# Reading an antibody interface against a glutaredoxin domain

The target is a glutaredoxin domain-containing protein from Bacillota. The site is mostly helical, with adjoining loops, and mixes charged side chains with hydrophobic ones.

Target sequence: MVTFYGSHICGGCREAKELFAQKGFSDFQFVEITESTDNLRAFLQLRDHREELRQAREAGMIGIPCFVREDGSITLEAADVLKEAGLGC

Starting antibody Fv: VH: EVQLVESGGGLVQPGRSLRLSCTASGFKFSDHNMDWVRQAPGKGLEWVAEIRPKAQGGHTEYAESVKGRFTISRDDSKSIVYLQMNSLRTEDTALYYCTREQIDFFSGLQRAGMDVWGKGTTVTVSS VL: DIQMTQSPSSVSASVGDRVTITCRASQSIVSYLNWYQQKPGKAPKLLIYKAFNLQSGVPSRFSGSGSGTDFTLTISSLQPEDFASYFCQQDVFTPFTFGGGTKVEME

Folding the sequences together gives this model.
Amino acid sequence: MVTFYGSHICGGCREAKELFAQKGFSDFQFVEITESTDNLRAFLQLRDHREELRQAREAGMIGIPCFVREDGSITLEAADVLKEAGLGC
Amino acid sequence: EVQLVESGGGLVQPGRSLRLSCTASGFKFSDHNMDWVRQAPGKGLEWVAEIRPKAQGGHTEYAESVKGRFTISRDDSKSIVYLQMNSLRTEDTALYYCTREQIDFFSGLQRAGMDVWGKGTTVTVSS
Amino acid sequence: DIQMTQSPSSVSASVGDRVTITCRASQSIVSYLNWYQQKPGKAPKLLIYKAFNLQSGVPSRFSGSGSGTDFTLTISSLQPEDFASYFCQQDVFTPFTFGGGTKVEME
Repeated sequence: MVTFYGSHICGGCREAKELFAQKGFSDFQFVEITESTDNLRAFLQLRDHREELRQAREAGMIGIPCFVREDGSITLEAADVLKEAGLGC
Repeated sequence: EVQLVESGGGLVQPGRSLRLSCTASGFKFSDHNMDWVRQAPGKGLEWVAEIRPKAQGGHTEYAESVKGRFTISRDDSKSIVYLQMNSLRTEDTALYYCTREQIDFFSGLQRAGMDVWGKGTTVTVSS
Repeated sequence: DIQMTQSPSSVSASVGDRVTITCRASQSIVSYLNWYQQKPGKAPKLLIYKAFNLQSGVPSRFSGSGSGTDFTLTISSLQPEDFASYFCQQDVFTPFTFGGGTKVEME
């Protein structure tokens, strides 16, 4: 199960959810960071420290959608999650 | 000024090898996915290969037509992306572009098109 | 692989015309569709990314629309510098694929 940090008002997050739905991928937990300060704090631990989020930090961007795998590794690409689930193109 | 400059093209016989280089300047090269895209004379565009930043695993992807023959690589200390082309065929004849994938900071860190293209380097494979 | 079918292959138009170019994906690509302009002897230039986002420096007469499988590039009032070839391209899954191109030429 993949942890999907995002927001319902983020365009990229809505696009990722649509892509997942179209490919029938539902094995993820969505963590809405704009509706809960606890959720936001959990995400900021990644956003503030992980190398995968460095570009977002330097650009002053949030860094969502962000996908955390069960082993703790991170990708910012929804398509990677789908390929790993055998649902890529 | 953001710039990509390709080199290493030429005329070679089928079965031979060439290595293309693309020198990048004016941006933080190590942050970007980089691609090779080719265009046969009078034809459309064909994606060839992608390489991701080393911070994102340095993963490579290839078009089926070149898989097993071509290898994309990068040297972040020199800001150079390479394309090693082995076992060249006449259908590999094309203008080869080096491209940078855009990072769209407004919609997050996702692919957002190839926003910088070099002028290309010509590869001609002919007997 | 995702096939991109672009139509028409060419169009003859006059300055001031509204030009519409379509691109169809063989499967849904959501909004992961880019449009490029290419003039003879030059590298392609990114016009639109993510279906409808205008690239910096591109005139507002260019617009993109669509999602899923069907996409449109529109030039609302063709200018002399817009006579060129146009390509769509998906970047949701590798291999990234381009449409076959549309040549917009002077009538």

Every effect on binding described here comes from a computational assessment of a modelled structure, with neither structures nor outcomes measured by experiment. Antibody residues are marked VH or VL and numbered sequentially along each chain. Each variant is made from the current lead, initially the starting design, and compared with it.

## VL Val30→Tyr

Q: What does a large aromatic side chain do at this CDR-L1 position?

A: VL Val30→Tyr is predicted to bind far more weakly. The valine rests against target Glu15, Glu18 and Leu19. Tyrosine may be too bulky for that helical surface, but the variant cannot be placed reliably, so its contacts are unknown.

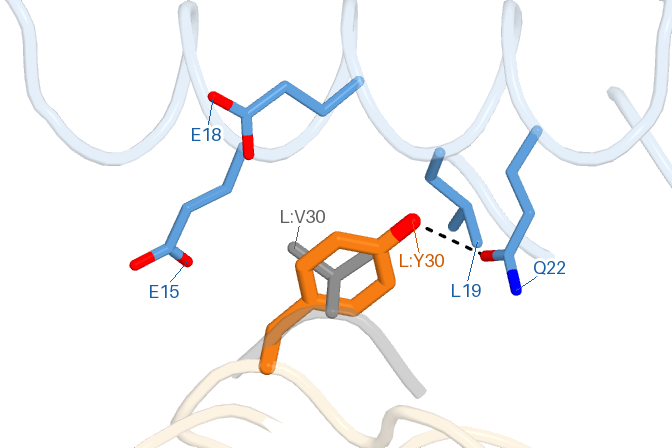
VL Val30→Tyr near target Glu15, Glu18, Leu19 and Gln22, with the old side chain gray, the new one orange and target residues blue. Each close-up shows one of several predicted models, with close polar atoms joined by dashes; the text follows the consensus of the predictions, so the two can differ.

## VH Asp31→Ser / VL Val30→His

Q: What if CDR-H1 and CDR-L1 change together?

A: With VH Asp31→Ser / VL Val30→His, the modelled interface deteriorates sharply. The pair removes an aspartate that forms a salt bridge with target Arg54, along with the valine beside target Leu19. No dependable binding arrangement emerges, and neither substitution can be blamed alone.

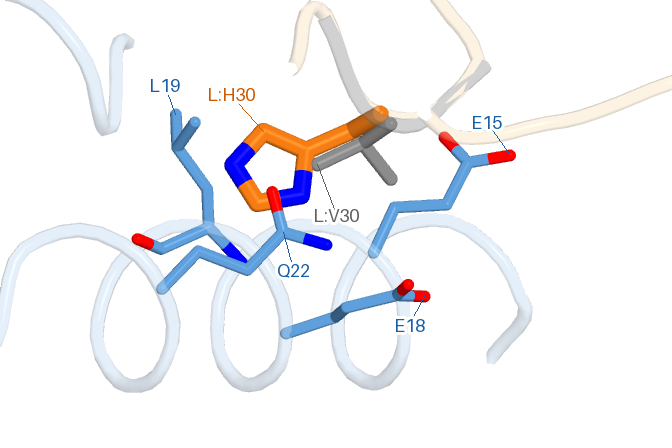
VL Val30→His, overlaid on the earlier design's pose, near target Glu15, Glu18, Leu19 and Gln22.

## VL Phe93→Val

Q: How does a smaller hydrophobic residue fare in CDR-L3?

A: VL Phe93→Val is expected to be a much weaker binder. The phenylalanine nestles among target Lys23, Ala79, Leu82, Gly88 and Cys89. Valine probably cannot span that patch, although the variant's placement is too uncertain to confirm this.

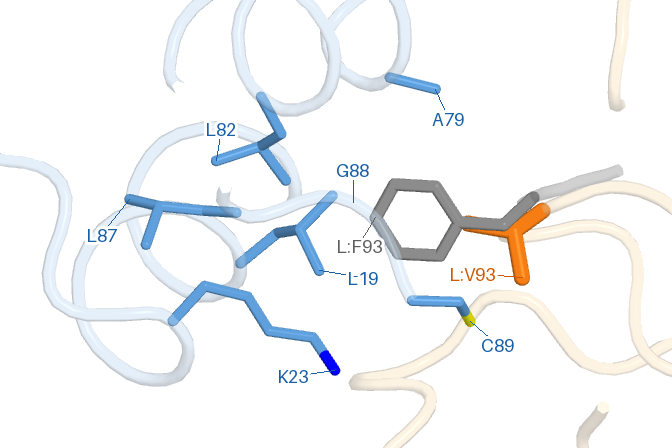
VL Phe93→Val among target Leu19, Lys23, Ala79, Leu82 and Cys89.

## VH Asp31→Arg

Q: What follows from reversing a charge in CDR-H1?

A: VH Asp31→Arg is predicted to bind more weakly. Aspartate pairs with target Arg54 but lies near the like-charged Glu58. Arginine pairs with Glu58 instead and still touches target Gln55, while VH Leu109 loses its contact with that glutamine. The new salt bridge apparently does not repay the cost of accommodating a long, positive side chain.

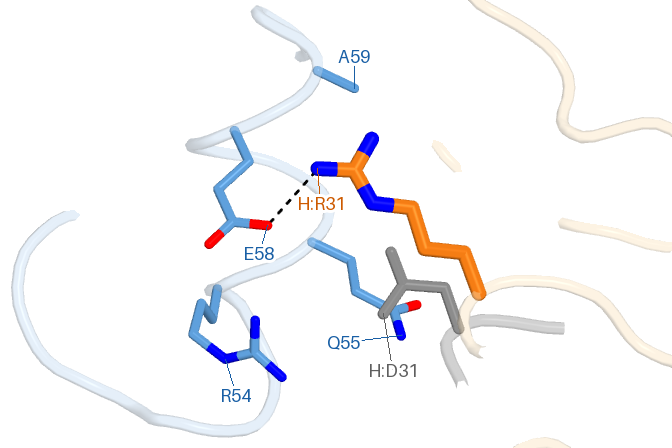
VH Asp31→Arg beside target Arg54, Gln55 and Glu58.

## VL Val30→Asn

Q: What about a small polar residue in CDR-L1?

A: The modelled interface deteriorates with VL Val30→Asn. Asparagine keeps contact with target Leu19 and hydrogen-bonds to Gln22, but gives up Glu15 and Glu18. Elsewhere, VH Gln110 gains a backbone hydrogen bond to target Glu77, while VH Leu109 loses target Gln55 and Leu76. The lost packing seems to outweigh the added hydrogen bonds.

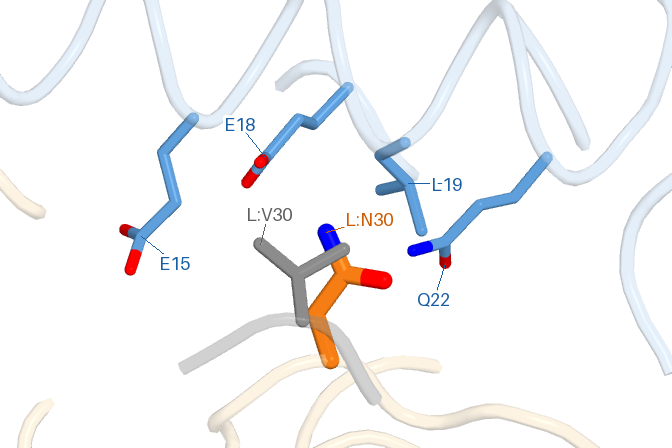
VL Val30→Asn beside target Glu15, Glu18, Leu19 and Gln22.

## VL Val92→Ile

Q: What does one extra methylene group do in CDR-L3?

A: VL Val92→Ile is expected to be a weaker binder. Either residue touches target Leu19, so the added bulk finds no new partner. Meanwhile VH Phe105, VH Leu109 and VL Val30 lose contact with target Met61, Gln55 and Glu18, respectively, suggesting that isoleucine nudges the wider interface out of place.

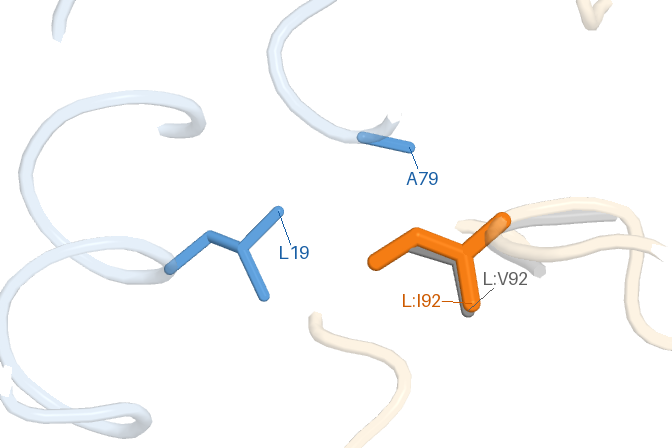
VL Val92→Ile near target Leu19 and Ala79.

## VH Lys28→His / VL Phe93→His

Q: How do histidines fare in CDR-H1 and CDR-L3 together?

A: VH Lys28→His / VL Phe93→His is predicted to bind much more weakly. The lysine forms a salt bridge with target Glu58, and the phenylalanine covers the patch around target Leu82. Histidine, polar and mostly neutral, may replace neither well, but the complex is not modelled reliably and the effects cannot be separated.

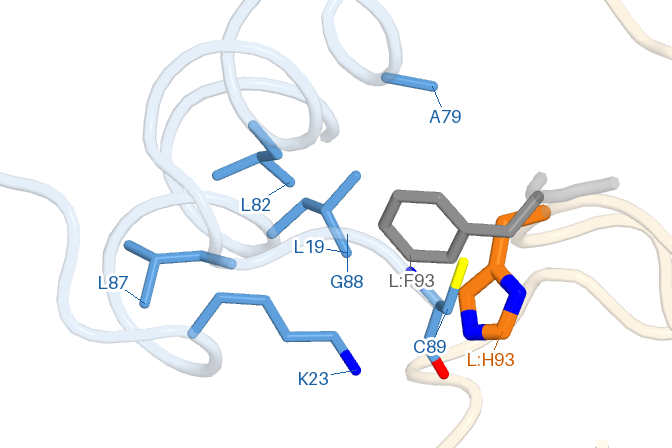
VL Phe93→His among target Leu19, Lys23, Ala79, Leu82 and Cys89.

## VH Ser107→Phe

Q: What happens when a CDR-H3 serine becomes aromatic?

A: With VH Ser107→Phe, the modelled interface improves. Serine only grazes target Gly12, Ile64 and Pro65, whereas phenylalanine lies against Glu15. VH Arg111 also gains a salt bridge with target Glu77. The ring plausibly fills space that serine leaves empty. This variant replaces the starting design as the current lead.

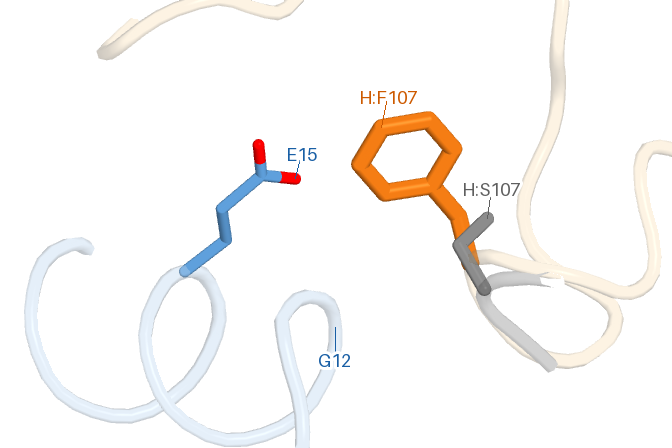
VH Ser107→Phe near target Gly12 and Glu15.

## VH Arg52→Tyr

Q: What comes of exchanging a CDR-H2 charge for a polar ring?

A: VH Arg52→Tyr is predicted to bind more weakly. Arginine's salt bridge with target Asp80 gives way to a hydrogen bond and packing against the same residue. VH Gln56 also loses its hydrogen bond to the backbone of target Glu52. The aspartate appears to prefer a charged partner.

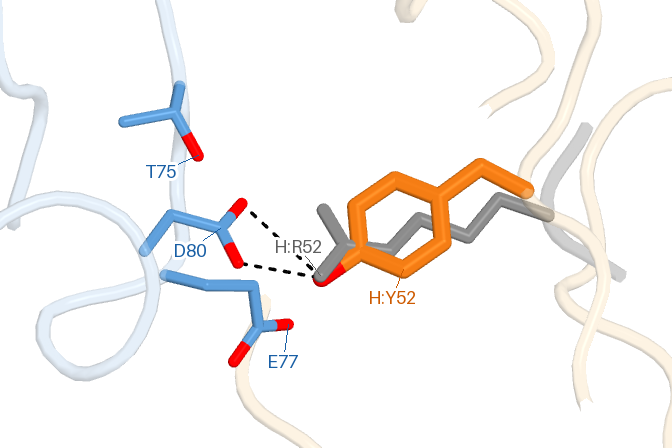
VH Arg52→Tyr beside target Thr75, Glu77 and Asp80.

## VH Phe105→Tyr

Q: What does adding a hydroxyl to a CDR-H3 ring do?

A: VH Phe105→Tyr is expected to be a stronger binder and becomes the current lead. Both rings sit against target Ala59 and Met61, and the hydroxyl makes no evident new hydrogen bond. The contacts do not explain the gain.

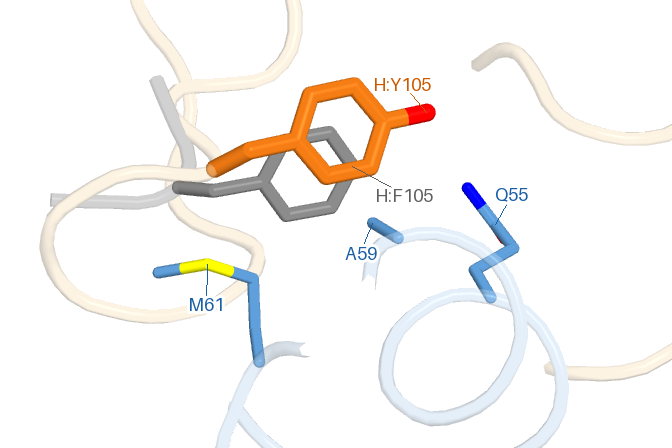
VH Phe105→Tyr beside target Gln55, Ala59 and Met61.

## VH Phe106→Gly / VL Phe52→Ser

Q: What if CDR-H3 and CDR-L2 each give up a ring?

A: VH Phe106→Gly / VL Phe52→Ser is predicted to bind more tightly, and both substitutions join the current lead. Before and after, VH position 106 only brushes target Met61, and VL position 52 makes no consistent contact.

The neighboring VH Phe107, however, now touches target Ile62 and forms backbone-to-backbone hydrogen bonds with Ile62 and Gly63, while VL Lys50 loses its salt bridge with target Glu15. Glycine's flexibility may let CDR-H3 settle along the target loop, though neither substitution is tested alone.

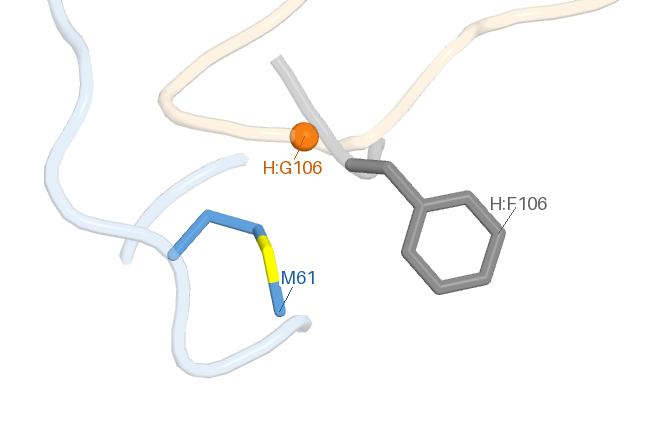
VH Phe106→Gly near target Met61.

## VH Arg52→Tyr on the current lead

Q: How does this CDR-H2 substitution behave now that the lead has changed?

A: With VH Arg52→Tyr, the modelled interface deteriorates markedly. Arginine now forms salt bridges with target Glu77 as well as Asp80. Tyrosine touches both and hydrogen-bonds to Asp80, but offsets neither charge, which may explain the larger penalty. VL Gln27 also loses contact with target Cys89.

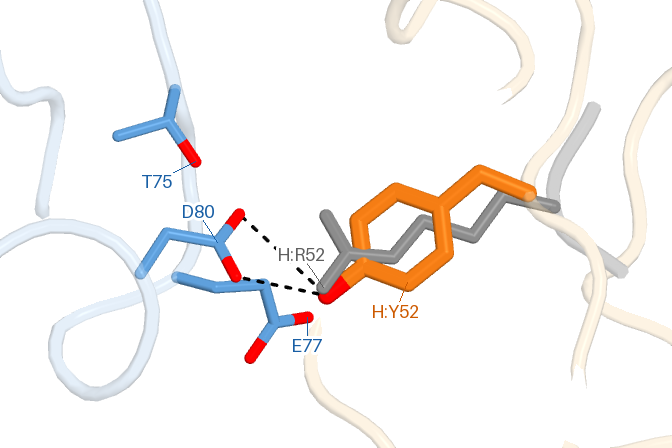
VH Arg52→Tyr near target Thr75, Glu77 and Asp80.

## VH Gln56→Arg

Q: What does another positive charge do in CDR-H2?

A: VH Gln56→Arg leaves predicted binding about the same and is not kept. Glutamine hydrogen-bonds to the backbone of target Glu52, whereas arginine bonds to target Gln55 and forms no salt bridge. It looks like an even trade.

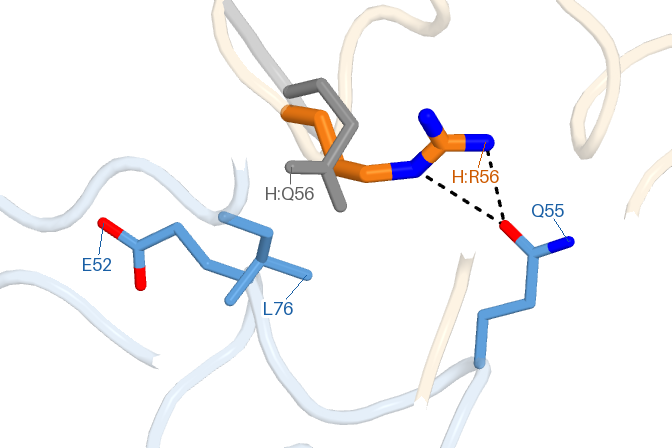
VH Gln56→Arg near target Glu52, Gln55 and Leu76.

## VH Ala55→Phe / VH Tyr105→Phe

Q: What if CDR-H2 gains a ring while CDR-H3 sheds a hydroxyl?

A: VH Ala55→Phe / VH Tyr105→Phe is expected to be a weaker binder. VH Phe55 keeps alanine's contact with target Glu51 and adds Gln55, while VH Phe105 still meets target Ala59 and Met61. However, VH Gln56, VL Gln27 and VL Thr94 lose their links to target Glu52, Cys89 and Lys83, respectively. Undoing the earlier tyrosine substitution probably contributes, leaving the effect of VH Phe55 unresolved.

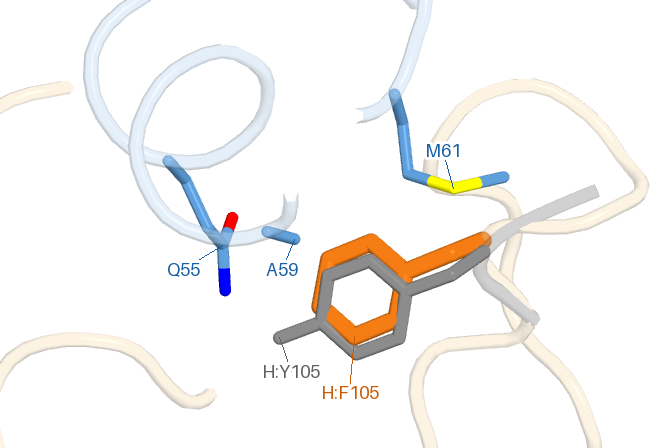
VH Tyr105→Phe beside target Gln55, Ala59 and Met61.

## VL Val30→Tyr on the current lead

Q: How does tyrosine fare in CDR-L1 alongside the altered CDR-H3?

A: VL Val30→Tyr is again predicted to bind far more weakly. Tyrosine still touches target Glu15 and Glu18, but trades packing against Leu19 for a hydrogen bond to its backbone. Although VL Tyr32 gains a hydrogen bond to target Glu15, VL Ile2 and VL Gln27 lose target Cys89, and the glutamine also loses target Lys23. The ring may push this part of VL away.

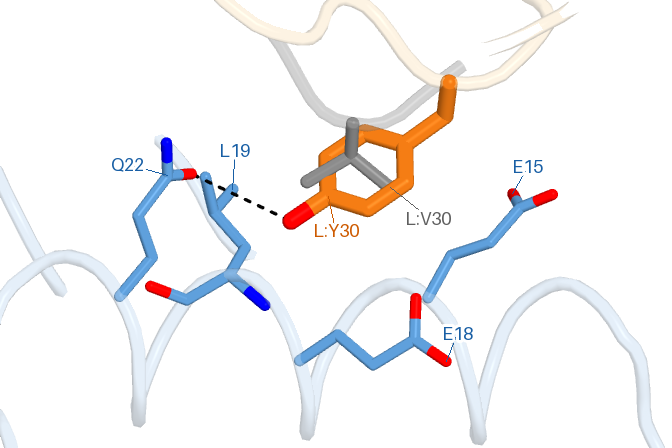
VL Val30→Tyr beside target Glu15, Glu18, Leu19 and Gln22.

## VH Asp31→Gly

Q: What happens with no side chain at this CDR-H1 position?

A: The modelled interface is about as good with VH Asp31→Gly, and the current lead stays. Glycine makes a backbone hydrogen bond to target Gln55. Attraction to target Arg54 and repulsion from Glu58 both disappear, perhaps cancelling out. Elsewhere, VH Arg52 gains packing against target Glu77, and VL Thr94 loses its hydrogen bond to target Lys83.

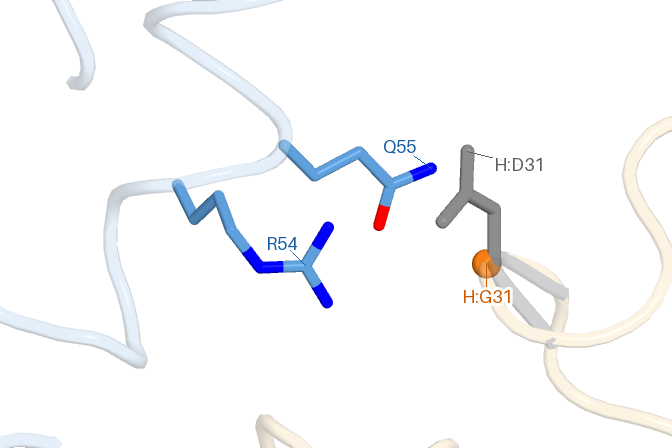
VH Asp31→Gly near target Arg54 and Gln55.

## What this target wants from a binder

The best design overall carries VH Phe105→Tyr / VH Phe106→Gly / VH Ser107→Phe / VL Phe52→Ser. It is predicted to bind far more tightly than the start, and its interface is modelled with confidence.

Final sequence: VH: EVQLVESGGGLVQPGRSLRLSCTASGFKFSDHNMDWVRQAPGKGLEWVAEIRPKAQGGHTEYAESVKGRFTISRDDSKSIVYLQMNSLRTEDTALYYCTREQIDYGFGLQRAGMDVWGKGTTVTVSS VL: DIQMTQSPSSVSASVGDRVTITCRASQSIVSYLNWYQQKPGKAPKLLIYKASNLQSGVPSRFSGSGSGTDFTLTISSLQPEDFASYFCQQDVFTPFTFGGGTKVEME

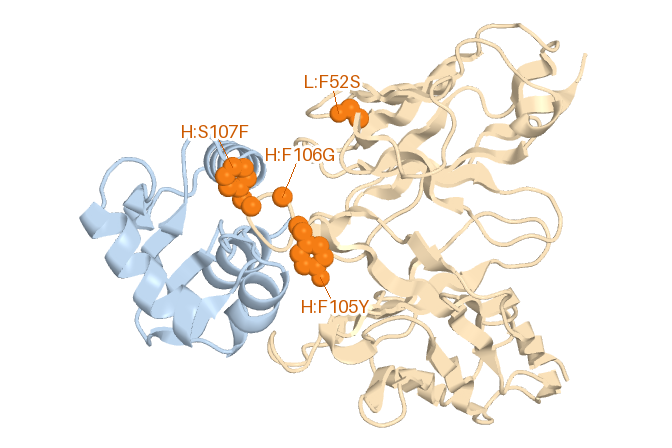
The whole final complex, with the target pale blue, the binder pale orange and side chains that differ from the start as orange spheres.

In CDR-H3, the predictions favor tyrosine at VH 105, against target Ala59 and Met61, and phenylalanine at VH 107, which ends up against target Cys10, Ile62 and Ile64. The backbone of VH Phe107 and VH Gly108 hydrogen-bonds along target Ile62 to Ile64. Glycine at VH 106 and serine at VL 52 are supported only as a pair.

In VL, they favor compact valines at 30 and 92 against target Leu19, and phenylalanine at 93 across the patch around target Leu82. The clearest charge preference is for VH Arg52, facing target Glu77 and Asp80. VH 31 tolerates glycine, and VH 56 tolerates arginine.

The predictions argue against bulky or polar residues at VL 30, extra bulk at VL 92, a smaller side chain at VL 93, arginine at VH 31 and loss of the positive charge at VH 52.